The target was the molybdopterin synthase sulfur carrier subunit from an unclassified Candidatus Bathyarchaeota archaeon, or possibly one domain of it. The binding site spanned a face of its beta strands, the neighboring loops and helices, and its glycine-rich tail.

Target sequence: MRVRVRYYAMAREAAGTGDEAVSLPEGSTVLDLVRALVGLHGPLEEYAFDGNGRPLDYLMFSVNDVDISGLGGFGKVLVDGDTVRVMPPIGGG

Starting binder, a helical miniprotein of 92 residues: SRRMRRLLRNLLRAVADSLERVDPGIAAELRRVADAEPLSLAEARSVLDRGLAIAAAQNAAHPNDPRDSLFPELGTTEDLKFYTDFYIKQAQ

Predicted complex (target, then binder):
């Protein structure tokens, strides 16, 4: 399946692009996508995972303009044609 | 949610800081709304839309910056519009 990824602010700089399509196995989750994005764009790793490979609670993600916290978080299953936005928090602590 | 309201207050302050030299009046309004208790989402929308308009006008007047980045931490005025819309919607 294919998903469209949009990057914002510092995530755009880390990815080196603002927009790309990513191919994933059917049934992939948001977490699976984030691992693939870090594999494609090494500089994203420091925003996405701690030193032990656990996901950080830093980047915000939306699937089709709905924040993933309302969709089951990193376990949200993606489908073909989904748009995922990668959003560092502005002013976040 | 409380987290999204906190992020919205911080967005207001970040925009105020970015516009301080361009329009100190709007910067003061942005900070006043950010500091209000309770936070008014209607005022936050209004003052952020005005800040966006000021930022867009400033960038149009200075077209030599290819990244259109009055807001380095936000990237572009399109990023600011997107974050404003997203934070307001999520804070409701």
């Amino acid at each position: 399946m294919r998903v469209r990824v949009r990057y914002y602010a510092m995530a755009r700089e880390a990815a080196g692009t603002g927009d790309e399509a990513v191919s994933l196995p059917e049934g992939s989750t948001v977490l699976d996508l984030v691992r693939a994005l870090v594999g494609l764009h090494g500089p994203l790793e420091e925003y996405a995972f701690d030193g032990n490979g656990r996901p950080l609670d830093y980047l915000m993600f939306s699937v089709n303009d709905v924040d993933i916290s309302g969709l089951g978080g990193f376990g949200k299953v993606l489908v073909d044609g989904d748009t995922v936005r990668v959003m560092p928090p502005i002013g976040g602590g | 949610s409380r987290r999204m309201r906190r992020l919205l207050r911080n967005l207001l302050r970040a925009v105020a800081d970015s516009l301080e030299r361009v329009d100190p009046g709007i910067a003061a309004e942005l900070r006043r709304v950010a500091d209000a208790e309770p936070l008014s989402l209607a005022e936050a929308r209004s003052v952020l839309d005005r800040g966006l308009a000021i930022a867009a006008a400033q960038n149009a007047a200075h077209p030599n910056d290819p990244r259109d980045s009055l807001f380095p931490e936000l990237g572009t005025t399109e990023d600011l519009k997107f974050y404003t819309d997203f934070y307001i919607k999520q804070a409701q």

All structures and effects described here came from computer prediction, and real binding may differ. Each variant was made from the best design so far, called the baseline, and compared with it. Residues belong to the binder unless marked as the target's.

The first variant swapped N to L at position 10, E to F at position 73 and D to W at position 79. N10, in the first helix, had hydrogen-bonded to the backbone of target G91, and loop residue E73 had grazed target A9 and I90. D79, in the fourth helix, had formed a salt bridge with target R12. The variant came out far behind in the prediction and could not be placed reliably on the target. Losing the polar contacts or adding so much bulk could have been responsible.

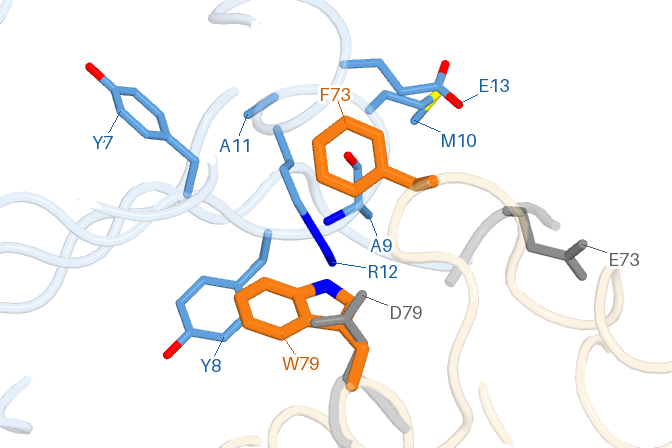
E to F at position 73 and D to W at position 79, laid onto the earlier pose near target Y8, A9 and R12, with old side chains gray, new ones orange and target residues blue. Here and below, any dashes link polar atoms that lie close in one sampled model; the discussion ignores those that don't recur across predictions.

Next came G to D at position 75, a loop site without lasting contact, and Y to T at position 87. In the fourth helix, Y87 had rested on target M60 and hydrogen-bonded to the backbone of target I90. Predicted affinity was lower. D75 gained a salt bridge with target R12, but T87 lost hold of the target, suggesting that the new charge pair could not make up for the missing ring.

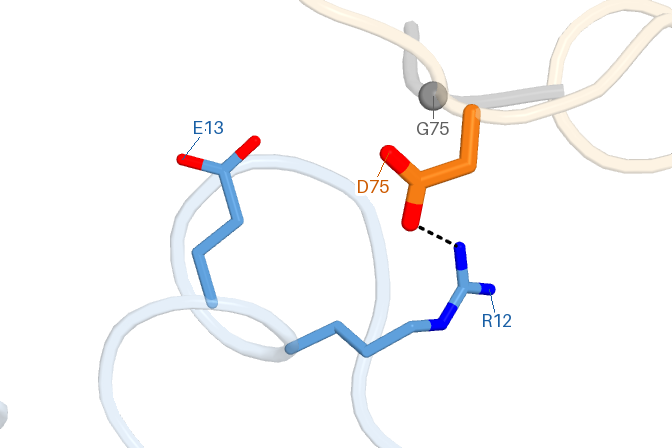
G to D at position 75, with target R12 and E13.

Another variant combined L to P at position 74, F to R at position 82 and Y to P at position 83. Loop residue L74 had leaned on target I90. In the fourth helix, F82 and Y83 had both covered target Y8 and M87, and Y83 had hydrogen-bonded to the backbone of target P88. This design was predicted to bind far worse, with no dependable pose. It stripped away hydrophobic packing, and proline may also have disrupted the helix.

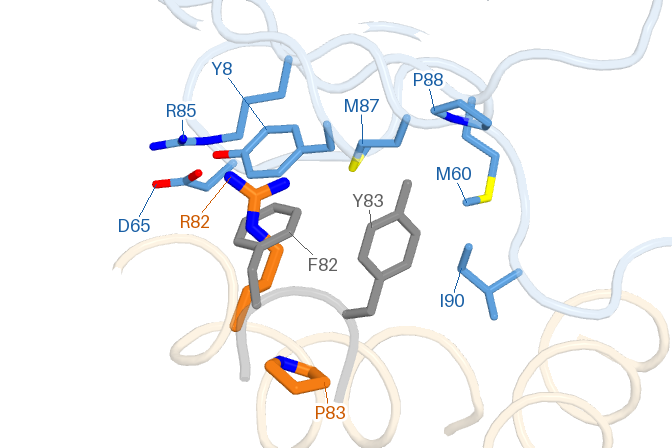
Y to P at position 83 and F to R at position 82, laid onto the earlier pose near target Y8, M87 and P88.

The swaps R to N at position 67, F to R at position 86 and Q to Y at position 90 followed. R67 had made no steady contact, F86 had packed against target D67 and M87, and Q90 had brushed target D67. The result was inferior by the score. N67 remained unengaged, Y90 lay against target D67, and R86 formed a salt bridge with target D65. However, R86 also sat close to target R85, and repulsion may have offset the gain.

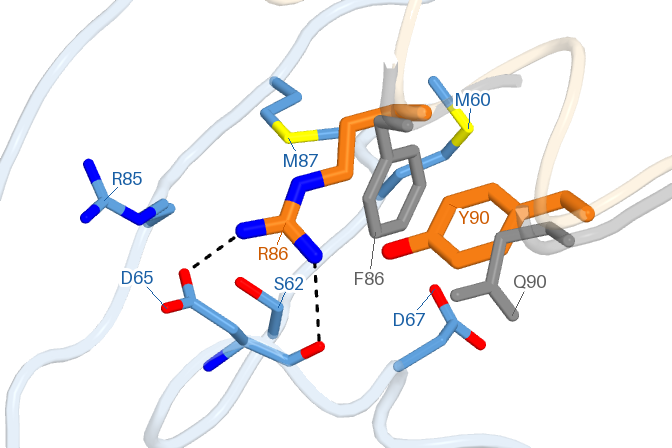
F to R at position 86 and Q to Y at position 90, with target D65, D67, R85 and M87.

R to E at position 3, in the first helix, was paired with Y to K at position 87. R3 had no regular partner, whereas Y87 had met target M60 and I90. Predicted affinity was much lower, and the pose was uncertain. Lysine probably suited that hydrophobic patch poorly, though the charge reversal may have contributed.

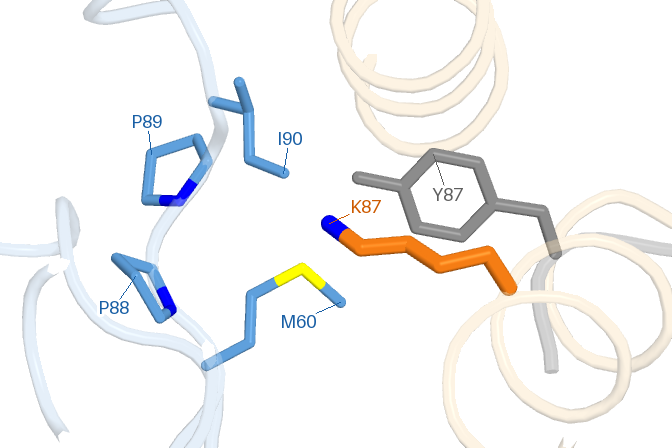
Y to K at position 87, with target M60 and I90.

The same unengaged arginine was then changed alone, R to K at position 3. The variant came out about level in the prediction, so the starting design remained the baseline. K3 formed a salt bridge with target D57, but exposed charge pairs often add little because water competes for them.

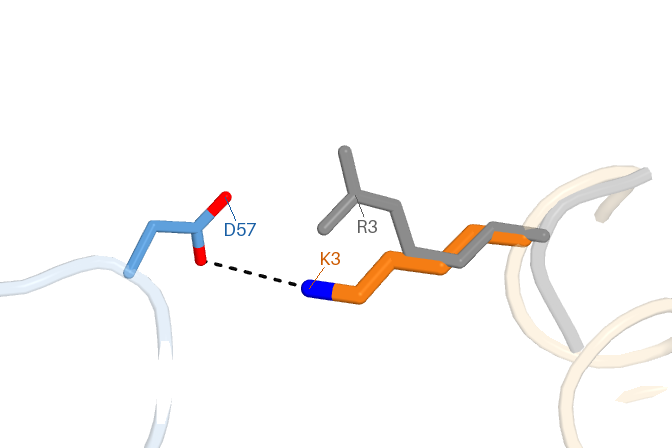
R to K at position 3, with target D57.

A single swap, E to G at position 73, removed the loop side chain that had grazed target A9 and I90. It was predicted to bind better and became the baseline. G73 only brushed target M10, but L80 in the fourth helix now packed against target I90. Glycine may have freed the loop and let its neighbors settle closer.

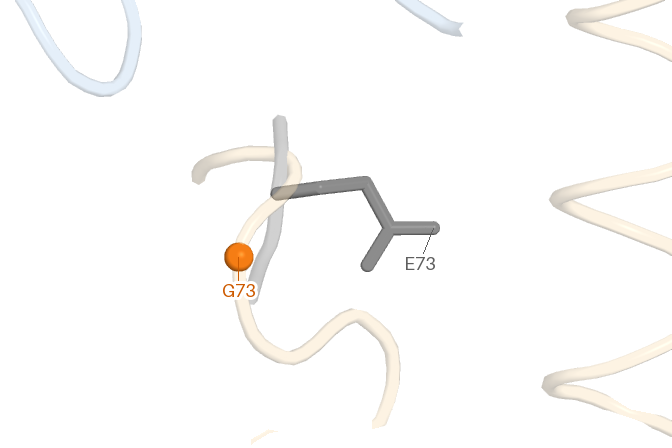
E to G at position 73, with no target residue near enough to draw.

On that background came R to I at position 6, T to Q at position 76 and Y to Q at position 83. R6 had skimmed the target's terminal glycines and T76 had skimmed target R12. Y83 had nestled among target Y8, M60, M87, P88, P89 and I90. The design fell far behind in the prediction and lacked a reliable pose. Losing the well-surrounded ring was the likeliest cause, although the swaps were not separated.

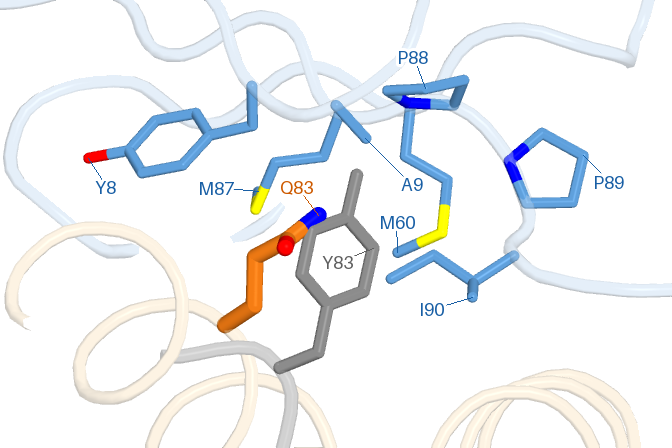
Y to Q at position 83, with target Y8, M60, M87 and I90.

Y to W at position 83 changed only that ring, which had also hydrogen-bonded to the backbone of target P88. Predicted affinity was far lower, again without a trustworthy pose. Aromatic character alone was apparently insufficient: tryptophan is bulkier and lacks tyrosine's hydroxyl.

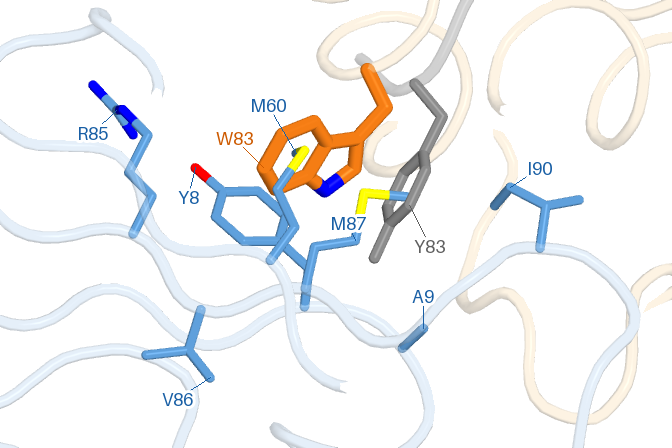
Y to W at position 83, with target Y8, M60, M87 and I90.

The next variant carried D to E at position 79, Y to M at position 87 and Q to Y at position 90. D79 had bonded to target R12 and the backbone of target A9, Y87 had met target M60 and I90, and Q90 had lightly touched target D65 and D67. It was greatly inferior by the score, and its placement was unresolved. Glutamate kept the charge but may have been too long for aspartate's bonds, and the other swaps could also have hurt.

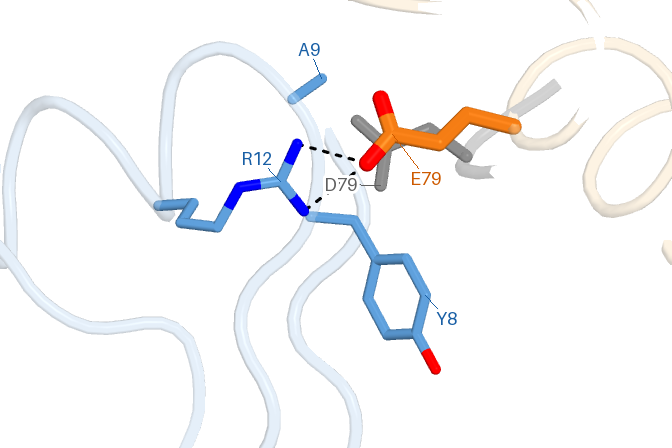
D to E at position 79, with target Y8, A9 and R12.

G to A at position 75 was then combined with F to Y at position 82. G75 had grazed target A9, and F82 had packed against target Y8, R85 and M87. The pair came out ahead in the prediction, and both swaps were kept. Y82 retained its packing and added a hydrogen bond to target D65, while A75 lightly touched target A9 and I90. G73 gained a backbone-to-backbone hydrogen bond with target M10, L74 reached target E13, and D79 met target Y8. These gains seemingly outweighed the loss of L7's packing on target P89 and of the hydrogen bonds from N10 and Y87 to the target's tail.

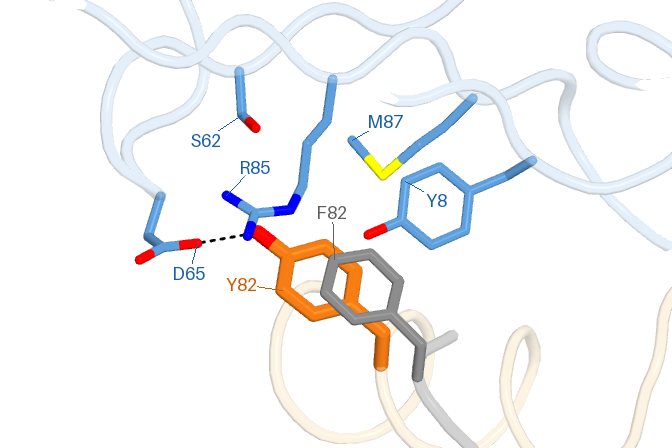
F to Y at position 82, with target Y8, D65, R85 and M87.

Then came N to D at position 10, Y to F at position 87 and K to S at position 89. N10 now only skimmed the target's tail, Y87 rested on target M60, and K89 had no steady partner. Predicted affinity was higher, and all three entered the baseline. F87 kept the contact with target M60, suggesting that the hydroxyl had become dispensable, while D10 and S89 contributed little directly. L7 joined in on target M60, and Q90 engaged target V66 and the backbone of target D67, although L11 left target I90. No single swap could be credited.

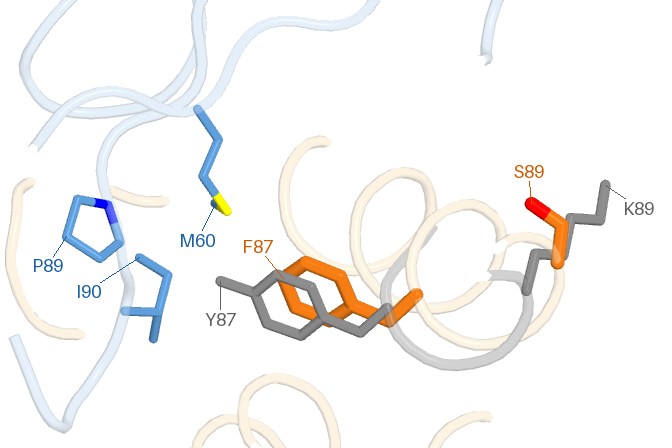
Y to F at position 87 and K to S at position 89, with target M60, P89 and I90.

D to A at position 10 removed a carboxylate that had only grazed target I90 and G92. Predicted affinity was essentially unchanged, and D10 stayed. A10 still brushed target I90, so the charge apparently mattered little.

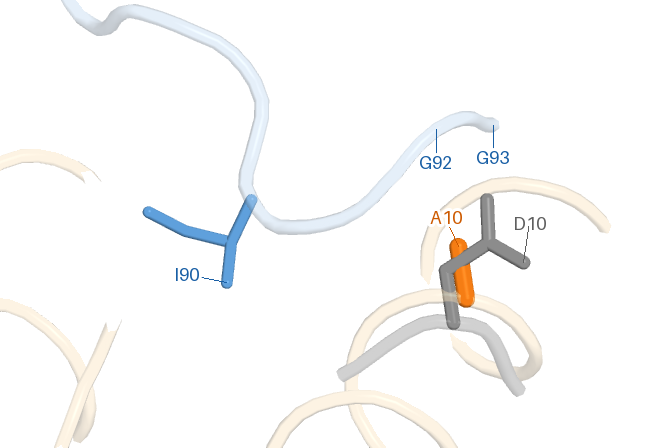
D to A at position 10, with target I90, G92 and G93.

R to K at position 45, A to K at position 56 and H to N at position 62 altered the third helix and the following loop, where none of these residues had lasting target contact. The variant was comparable by the score and was not adopted. The replacements were equally unengaged, which probably explained the tie.

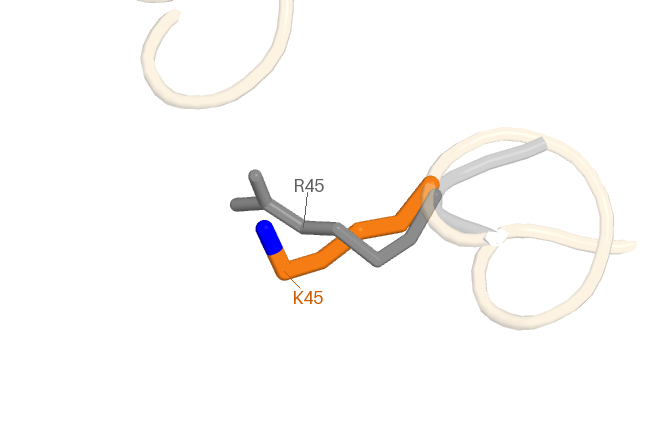
R to K at position 45, with no target residue close by.

Q to H at position 58 changed another third-helix residue with no steady partner. It was predicted to bind about as well, leaving the baseline in place. H58 also stayed off the interface.

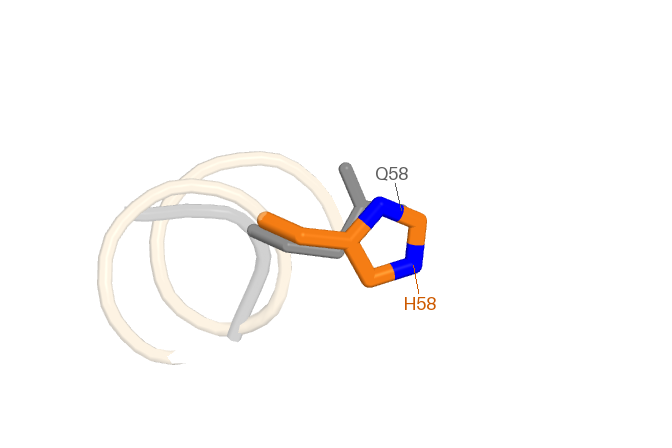
Q to H at position 58, with no target residue within drawing range.

D to Y at position 79 came with Q to L at position 90. D79 had contacted target Y8, A9 and R12, and Q90 had hydrogen-bonded to the backbone of target D65 and D67. The design was predicted to bind much worse and found no convincing pose. Neither replacement could be expected to reproduce those polar bonds at the two ends of the helix.

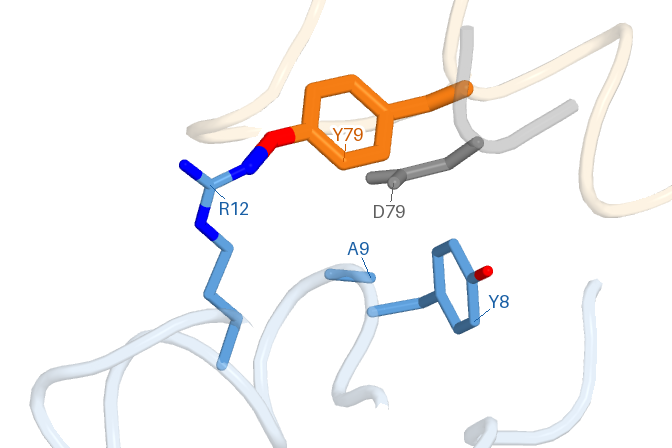
D to Y at position 79, with target Y8, A9 and R12.

Y to V at position 83 and F to L at position 86 replaced two central rings. Y83 had occupied the pocket around target Y8, M60, M87 and I90, and F86 had spread over target S62, D65, V66, D67 and M87. The variant came out far behind in the prediction, with its position in doubt. The smaller side chains were hydrophobic too, but probably left gaps.

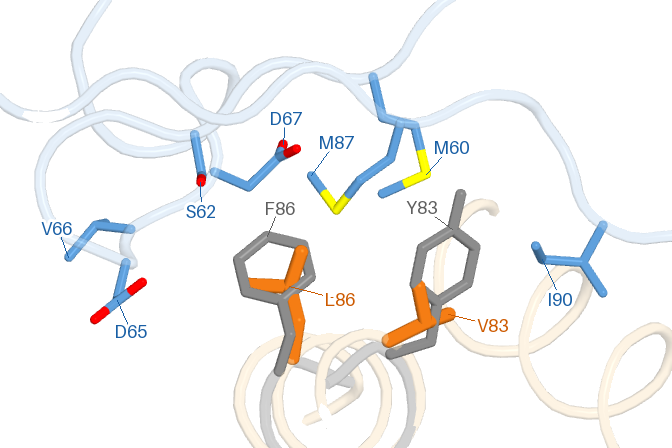
Y to V at position 83 and F to L at position 86, with target M60, V66, M87 and I90.

A further variant made the swaps L to Y at position 7, D to M at position 10 and A to S at position 75. L7 had packed against target M60, while D10 and A75 had touched the target only lightly. Predicted affinity was lower. Y7 still met target M60, M10 and S75 remained marginal, and F86 lost its contact with target V66. These small shifts did not clearly explain the decline.

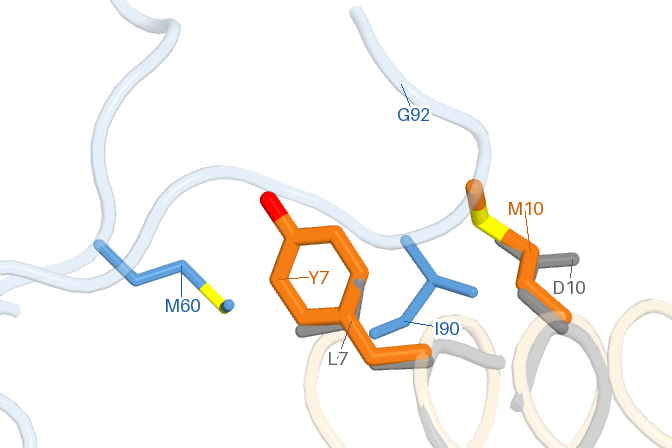
L to Y at position 7 and D to M at position 10, with target M60, I90 and G92.

A to T at position 75 was tried with Y to V at position 83 and F to R at position 86. A75 had grazed target A9 and I90, and the two rings had flanked target M87. This design was far inferior by the score and had no reliable pose. Removing both rings likely undermined the center of the interface.

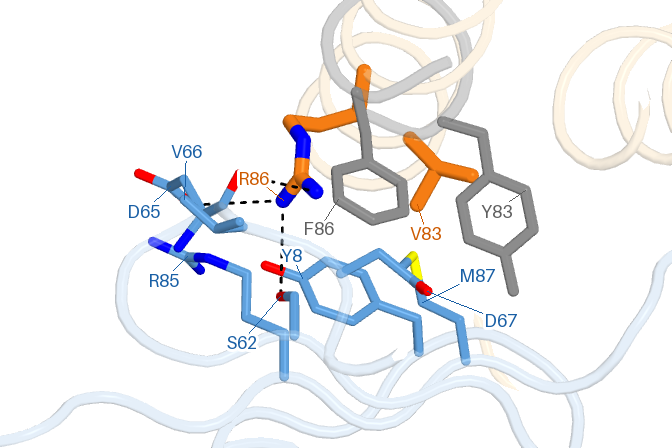
F to R at position 86 and Y to V at position 83, with target Y8, D65, R85 and M87.

The best design overall carried D10, G73, A75, Y82, F87 and S89. It had a confidently modelled interface and was predicted to bind far better than the start.

Final sequence: SRRMRRLLRDLLRAVADSLERVDPGIAAELRRVADAEPLSLAEARSVLDRGLAIAAAQNAAHPNDPRDSLFPGLATTEDLKYYTDFFISQAQ

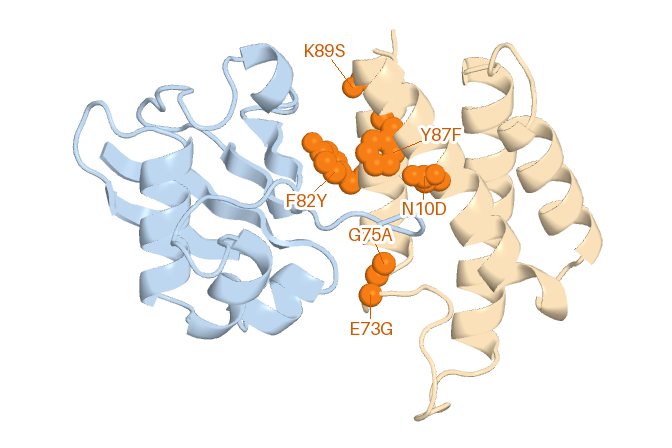
The final complex, with the target pale blue, the binder pale orange and side chains that differ from the start as orange spheres.

For this target, the predictions favored an aromatic face on the binder's fourth helix. Position 83 called for tyrosine, packed among target Y8, M60, M87 and I90 and bonded to the backbone of target P88. Around it, the preferred residues were tyrosine at 82 reaching target D65, phenylalanine at 86 over target V66 and M87, and phenylalanine or tyrosine at 87 on target M60. Leucines at 7, 74 and 80 extended the packing.

At the edges, the predictions favored aspartate at 79 for target R12 and A9, glutamine at 90 for the backbone of target D65 and D67, and glycine at 73 beside target M10. Much of this evidence came from combined swaps. It argued against enlarging position 83, shrinking or charging the central rings, and replacing the polar anchors, while extra salt bridges and changes away from the interface brought no predicted gain.